Target, a lipoprotein: MKRLLLGLLLAASGTAHAGIPLLNATCPGNIEVHADKGGPVYINGKEATLKKFNDNYFEAKGGGVTVSLSINPDGSPDVSYTGKNKANGVCQIKD

Starting nanobody, numbered sequentially along the chain: EVQLVESGGGVVQPGGSLRLSCVASRIISSLNDMAWYRQTPGNQRDWLATIFTNGQTFYADSVKGRFTVSRDNAKNTVYLQMNSLRPEDTALYYCRDKVDDYWGQGTLVTVSS

The predicted pose of the binder on its target:
Amino acid sequence: MKRLLLGLLLAASGTAHAGIPLLNATCPGNIEVHADKGGPVYINGKEATLKKFNDNYFEAKGGGVTVSLSINPDGSPDVSYTGKNKANGVCQIKD
Amino acid sequence: EVQLVESGGGVVQPGGSLRLSCVASRIISSLNDMAWYRQTPGNQRDWLATIFTNGQTFYADSVKGRFTVSRDNAKNTVYLQMNSLRPEDTALYYCRDKVDDYWGQGTLVTVSS
């Protein structure tokens, strides 16, 4: 017997982004990125402003940087970031 | 205010190649981290590739091995070399300054027999 009725509650009410996996990533320049499954996305522990381009590409802004989150066909994420003063890099996904 | 102008779009047969250019005007300093996107009518915009100020590149899986992004900082220009073109590559192609969030107007690529 499943008790998921209310758990699925309308949490899907347009705020969750099904393509975003649970992830942690470390970027050059001491940038830490965390995403809850479906969002939100956090940059150095602070919730970022998320922009959806499509189900497989998102950008999160916060702390003076923009994090690019690309979801491959197999569901794996690729993460990079860009900022001012030549701050940039490809981020490494952590376990 | 930076302006980005794409060019090099056109009609090409499947299997063909095109080289897109993106020229930045009114640059106060050197080119920033730059990226290419594409969009078909009625659809959302797809990210294709990013090129960082140090020349490192990052590609969407759908174009790896077929597309190559490059930059010429002396000419304030970013390029997208597109090889082995397919009908599904038909789109309006945009370049973007990812740091200051400027977009070009787009250049149309049509891959058709």

All structures and effects on binding described here come from computation rather than experiment.

## Design 1

Problem: What does D33H in the binder's CDR1 do?

Solution: It is predicted to weaken binding. Asp33 hydrogen-bonds to target Thr82 and Asn88, and the histidine variant cannot be placed reliably. A rigid ring may be unable to reproduce the carboxylate's bonds.

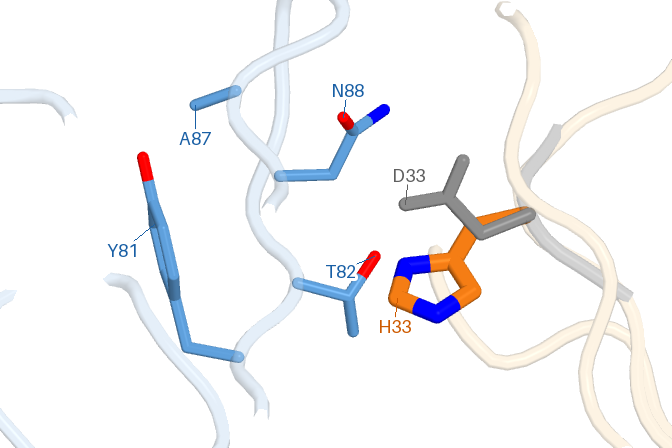
D33H overlaid on the earlier pose near target Thr82 and Asn88, with the old side chain gray, the new one orange and the target blue. Each close-up shows one of several predicted models, with close polar atoms joined by dashes; some don't hold up in repeat predictions, and the text doesn't count them.

## Design 2

Problem: How does F52Y in CDR2 fare?

Solution: Predicted affinity decreases sharply. Phe52 rests against target Asn88, while tyrosine leaves the binding geometry uncertain. The added hydroxyl may lack room or a hydrogen-bonding partner.

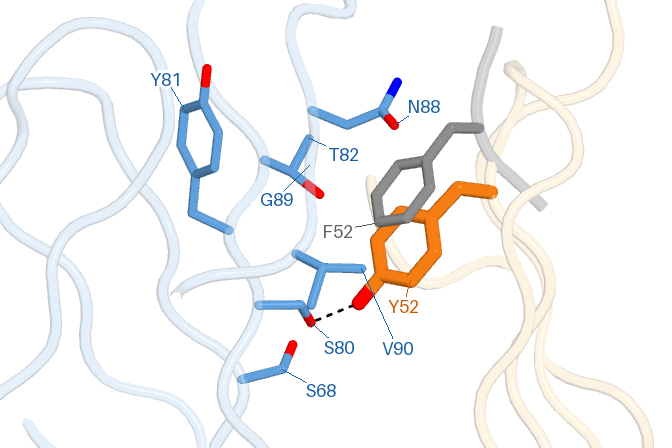
F52Y with target Ser80, Asn88 and Val90.

## Design 3

Problem: What follows from D33V+K98L, in CDR1 and CDR3?

Solution: The pair is strongly disfavored by the calculation. Neither hydrocarbon side chain can replace the hydrogen bonds from Asp33 to target Thr82 and Asn88 or from Lys98 to target Ser68. No dependable complex emerges, and either mutation could be responsible.

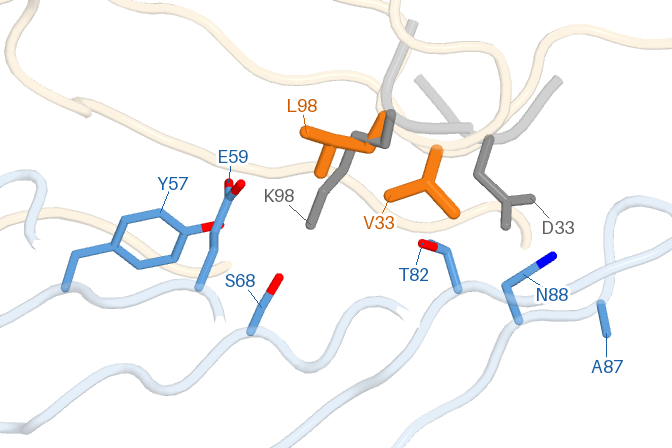
D33V+K98L with target Ser68, Thr82 and Asn88.

## Design 4

Problem: What about D33L alone?

Solution: This design is expected to be a much weaker binder, with no settled placement. Leucine is branched like aspartate but has no oxygens, suggesting that target Thr82 and Asn88 need a polar partner.

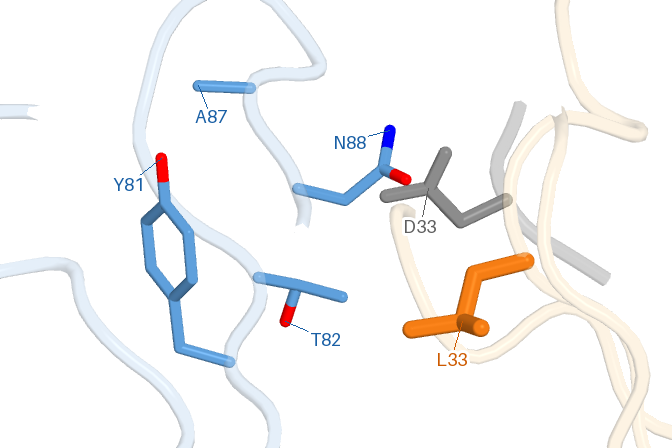
D33L with target Thr82 and Asn88.

## Design 5

Problem: How does CDR2 respond to F52S+Q56L?

Solution: Predicted affinity drops steeply, and the pose becomes unreliable. Serine removes the ring lying against target Asn88, whereas Gln56 only grazes target Val90. The lost ring is the likelier cause, though the pair cannot establish that.

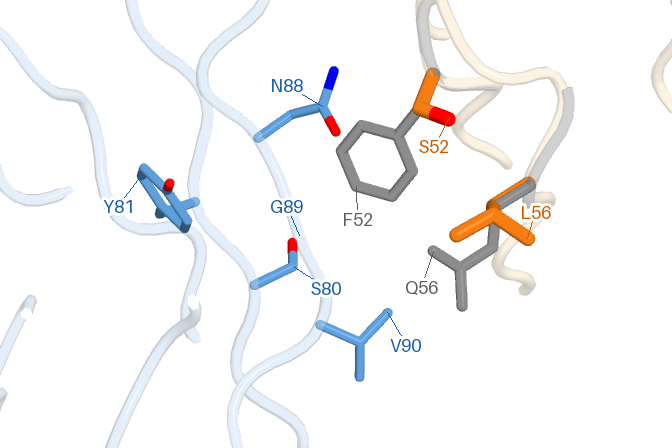
F52S+Q56L overlaid on the earlier pose near target Asn88 and Val90.

## Design 6

Problem: What is the effect of D33T+F58I, in CDR1 and CDR2?

Solution: The pair is predicted to bind more tightly and becomes the working design. Thr33 keeps a hydrogen bond to target Asn88 and touches Thr82 without bonding to it. Phe58 covers target Asp78, Val79, Ser80 and Val90, but the smaller Ile58 merely brushes the last two.

Elsewhere, binder Asn32 and Tyr37 gain hydrogen bonds to target Lys86 and Tyr57, respectively. Binder Phe52 reaches target Ser80, while binder Val99 leaves target Lys84. The benefit may come from this resettling, and neither mutation can be credited alone.

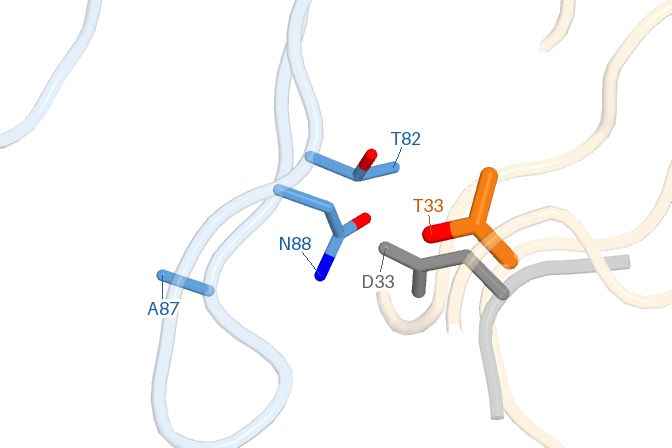
D33T with target Thr82, Ala87 and Asn88.

## Design 7

Problem: What does F52Y+I58S do to the working design?

Solution: It is predicted to weaken binding greatly, leaving no trustworthy pose. Phe52 now lies across target Ser80, Asn88, Gly89 and Val90, while Ile58 makes little contact. Given Design 2, the tyrosine may be enough to explain the loss.

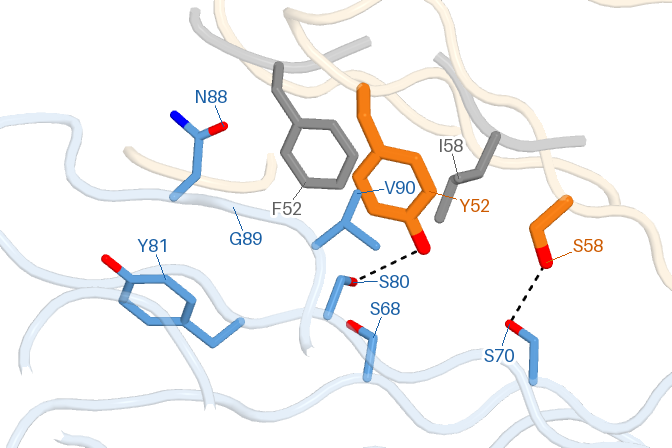
F52Y+I58S with target Ser80, Asn88, Gly89 and Val90.

## Design 8

Problem: How does N32T+K98R, in CDR1 and CDR3, compare?

Solution: The calculation strongly disfavors it, and its placement is uncertain. Asn32 hydrogen-bonds to target Lys86, and Lys98 to target Tyr57 and Ser68. Threonine shortens the reach and arginine enlarges the charged tip, so either could upset these bonds despite the similar chemistry.

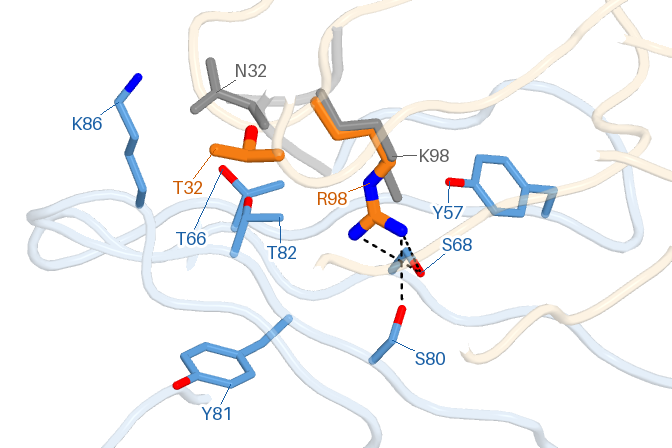
N32T+K98R with target Tyr57, Ser68 and Lys86.

## Design 9

Problem: What happens with V99P in CDR3?

Solution: Predicted affinity increases, and the mutation joins the working design. Proline sits against target Thr82 just as valine does, so the contacts do not explain the gain. Its ring may steady the loop in a suitable shape.

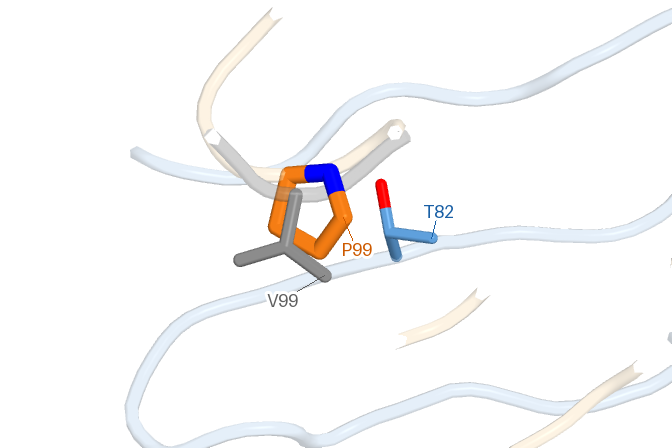
V99P with target Thr82.

## Design 10

Problem: What does T33R+I58A do?

Solution: The design is predicted to bind far more weakly and has no reliable pose. Long, cationic arginine replaces the compact threonine beside target Thr82 and Asn88. Alanine trims an already slight contact with target Ser80 and Val90, making arginine the likelier cause.

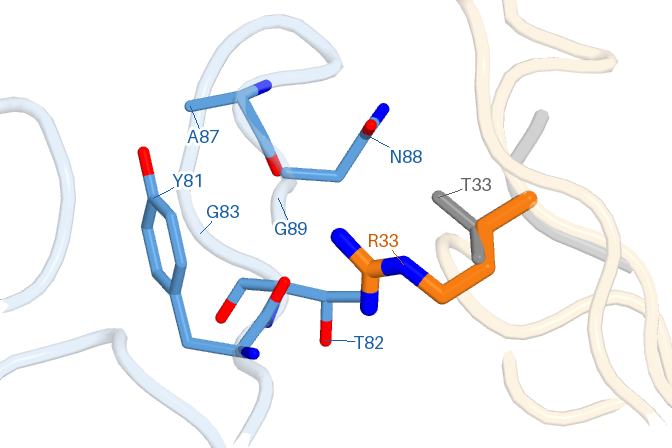
T33R overlaid on the earlier pose near target Thr82 and Asn88.

## Design 11

Problem: And T33R+Y59E?

Solution: A much weaker binder is expected, again without a clear placement. Tyr59 in CDR2 has no lasting contact with the target, so suspicion falls on the loss of Thr33's fit against target Thr82 and Asn88. An indirect effect of Glu59 on the binder remains possible.

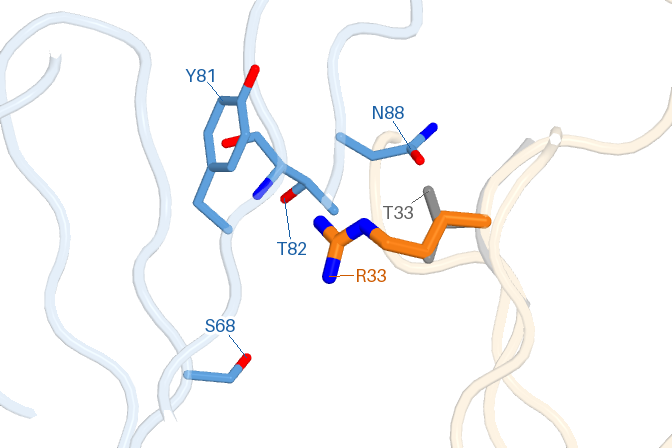
T33R overlaid on the earlier pose near target Ser68, Thr82 and Asn88.

## Design 12

Problem: How does S30Y+F52W, in CDR1 and CDR2, fare?

Solution: Predicted affinity decreases markedly, and the complex is poorly defined. Ser30 bonds to target Lys86 through its backbone, which tyrosine could in principle preserve. Tryptophan may overfill Phe52's place over target Ser80 and Asn88 to Val90, though the two effects are not separated.

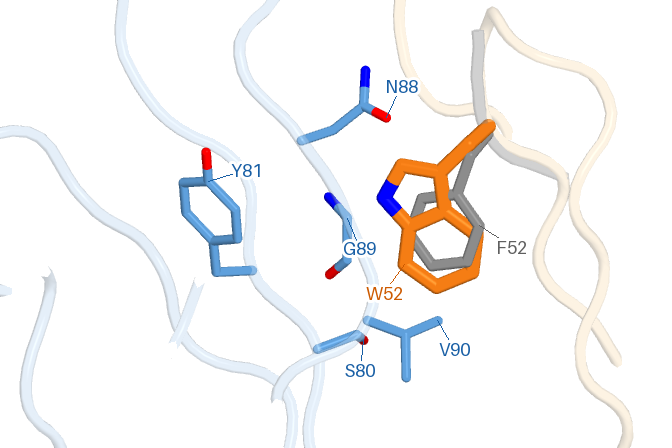
F52W overlaid on the earlier pose near target Ser80, Asn88 and Val90.

## Design 13

Problem: What comes of T33K+R96F, in CDR1 and CDR3?

Solution: The pair is heavily disfavored by the calculation, with no convincing pose. Phenylalanine cannot form Arg96's salt bridge to target Glu59, and lysine brings a long, positive side chain to target Thr82 and Asn88. Either could account for the result.

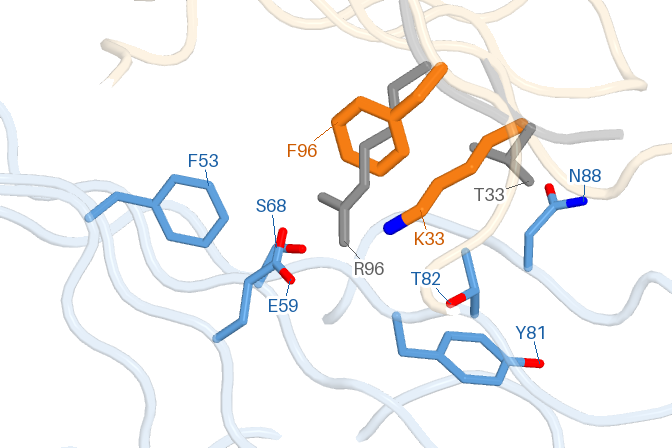
T33K+R96F overlaid on the earlier pose near target Glu59, Thr82 and Asn88.

## Design 14

Problem: What does T33R do by itself?

Solution: It is predicted to bind much more weakly and cannot be positioned with confidence. Arginine alone could therefore explain Designs 10 and 11. Its bulk or charge probably suits target Thr82 and Asn88 less well than threonine's small hydroxyl group.

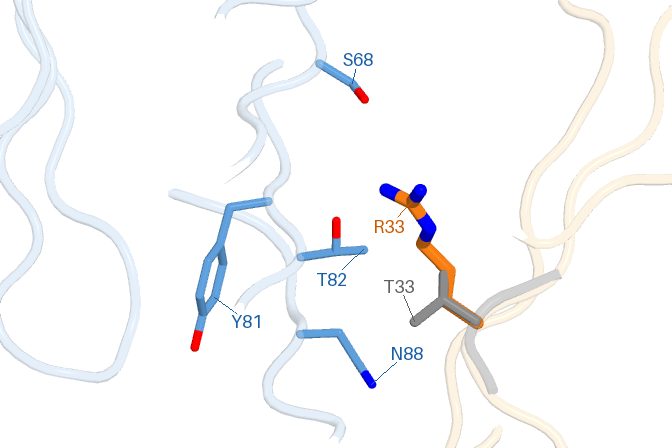
T33R overlaid on the earlier pose near target Tyr81, Thr82 and Asn88.

## Design 15

Problem: What is the effect of T53L+Q56F in CDR2?

Solution: Binding is predicted to weaken substantially, and the pose is doubtful. Thr53 both touches and hydrogen-bonds to target Asn88, and leucine has no hydroxyl to offer. Phenylalanine adds bulk where Gln56 skims target Val90, which may also contribute.

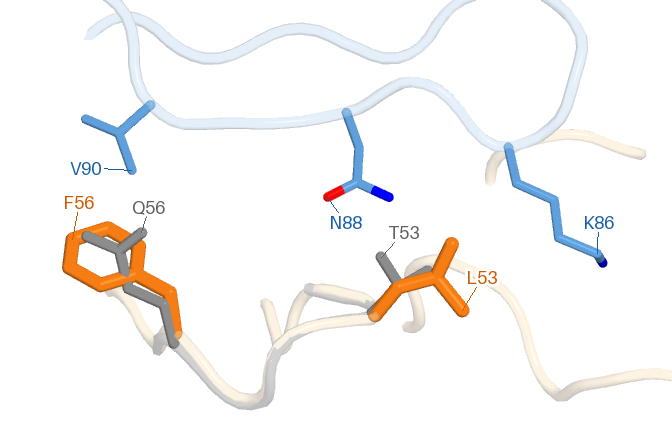
T53L+Q56F overlaid on the earlier pose near target Asn88 and Val90.

## Design 16

Problem: What about T53S?

Solution: Predicted affinity falls sharply, with no dependable placement. Serine keeps the hydroxyl, so that group alone seems insufficient. Threonine's methyl may supply contact with target Asn88 or orient the hydrogen bond.

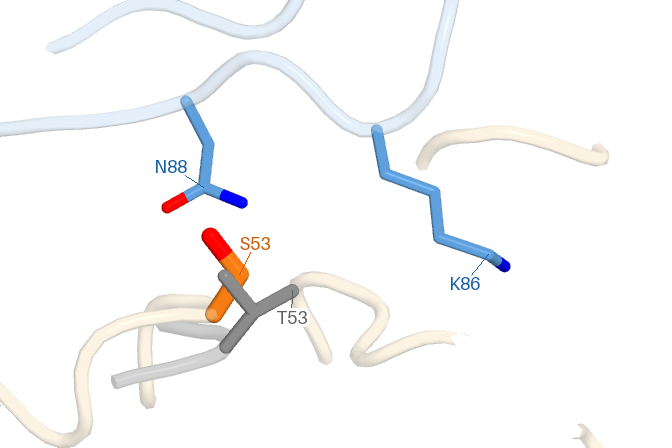
T53S overlaid on the earlier pose near target Lys86 and Asn88.

## Design 17

Problem: How does S30D+T33E in CDR1 fare?

Solution: The pair is predicted to strengthen binding and is kept. Glu33 hydrogen-bonds to target Thr82 and lies against Asn88, reversing threonine's pattern. Asp30 gives up serine's backbone bond to target Lys86 and makes no persistent contact. Hydrogen bonds from binder Asn32 to target Lys86 and binder Lys98 to target Tyr57 also disappear.

The new bond, or added negative charge near target Lys86, may outweigh these losses, but neither mutation is tested alone.

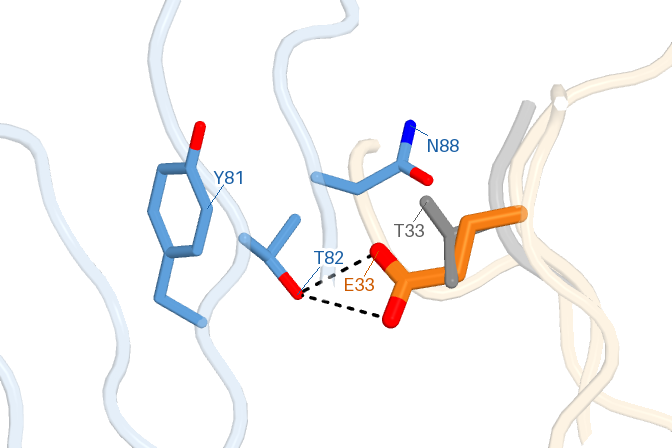
T33E with target Tyr81, Thr82 and Asn88.

## The final design

The best design carries S30D+T33E+F58I+V99P. It has a confidently modelled interface and is expected to be a much stronger binder than the starting nanobody.

Final sequence: EVQLVESGGGVVQPGGSLRLSCVASRIISDLNEMAWYRQTPGNQRDWLATIFTNGQTIYADSVKGRFTVSRDNAKNTVYLQMNSLRPEDTALYYCRDKPDDYWGQGTLVTVSS

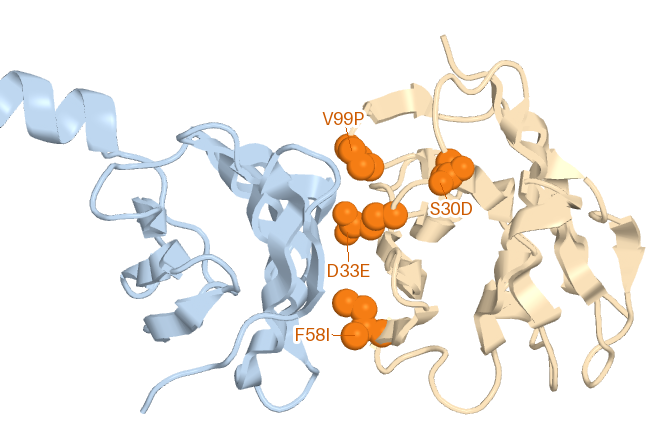
The final complex, with the target pale blue, the binder pale orange and the side chains that differ from the start as orange spheres.

## What this target wants

The predictions favor a close, partly polar fit around target Thr82 and Asn88. Binder position 33 suits an oxygen-bearing side chain: aspartate, threonine or, in the best design, glutamate. Phe52 covers target Ser80 and Asn88 to Val90, Thr53 bonds to Asn88, and proline is preferred to valine at 99. Position 58 can do without an aromatic ring, at least alongside threonine or glutamate at 33.

Binder Arg96 pairs with target Glu59, Lys98 bonds to target Ser68, and Asn32 touches target Lys86. These seem worth keeping, although they are only mutated in pairs. The unmutated framework supplies the rest: binder Tyr37, Trp47 and Trp103 meet target Phe53 and Tyr57, residues 44 to 46 engage target Asn54, and Asp61 touches target Asn72 and Pro73.

The calculations argue against histidine, leucine or arginine at 33, and against even the conservative F52Y and T53S. Valine or lysine at 33, serine or tryptophan at 52 and leucine at 53 also look unfavorable, on the weaker evidence of paired mutations.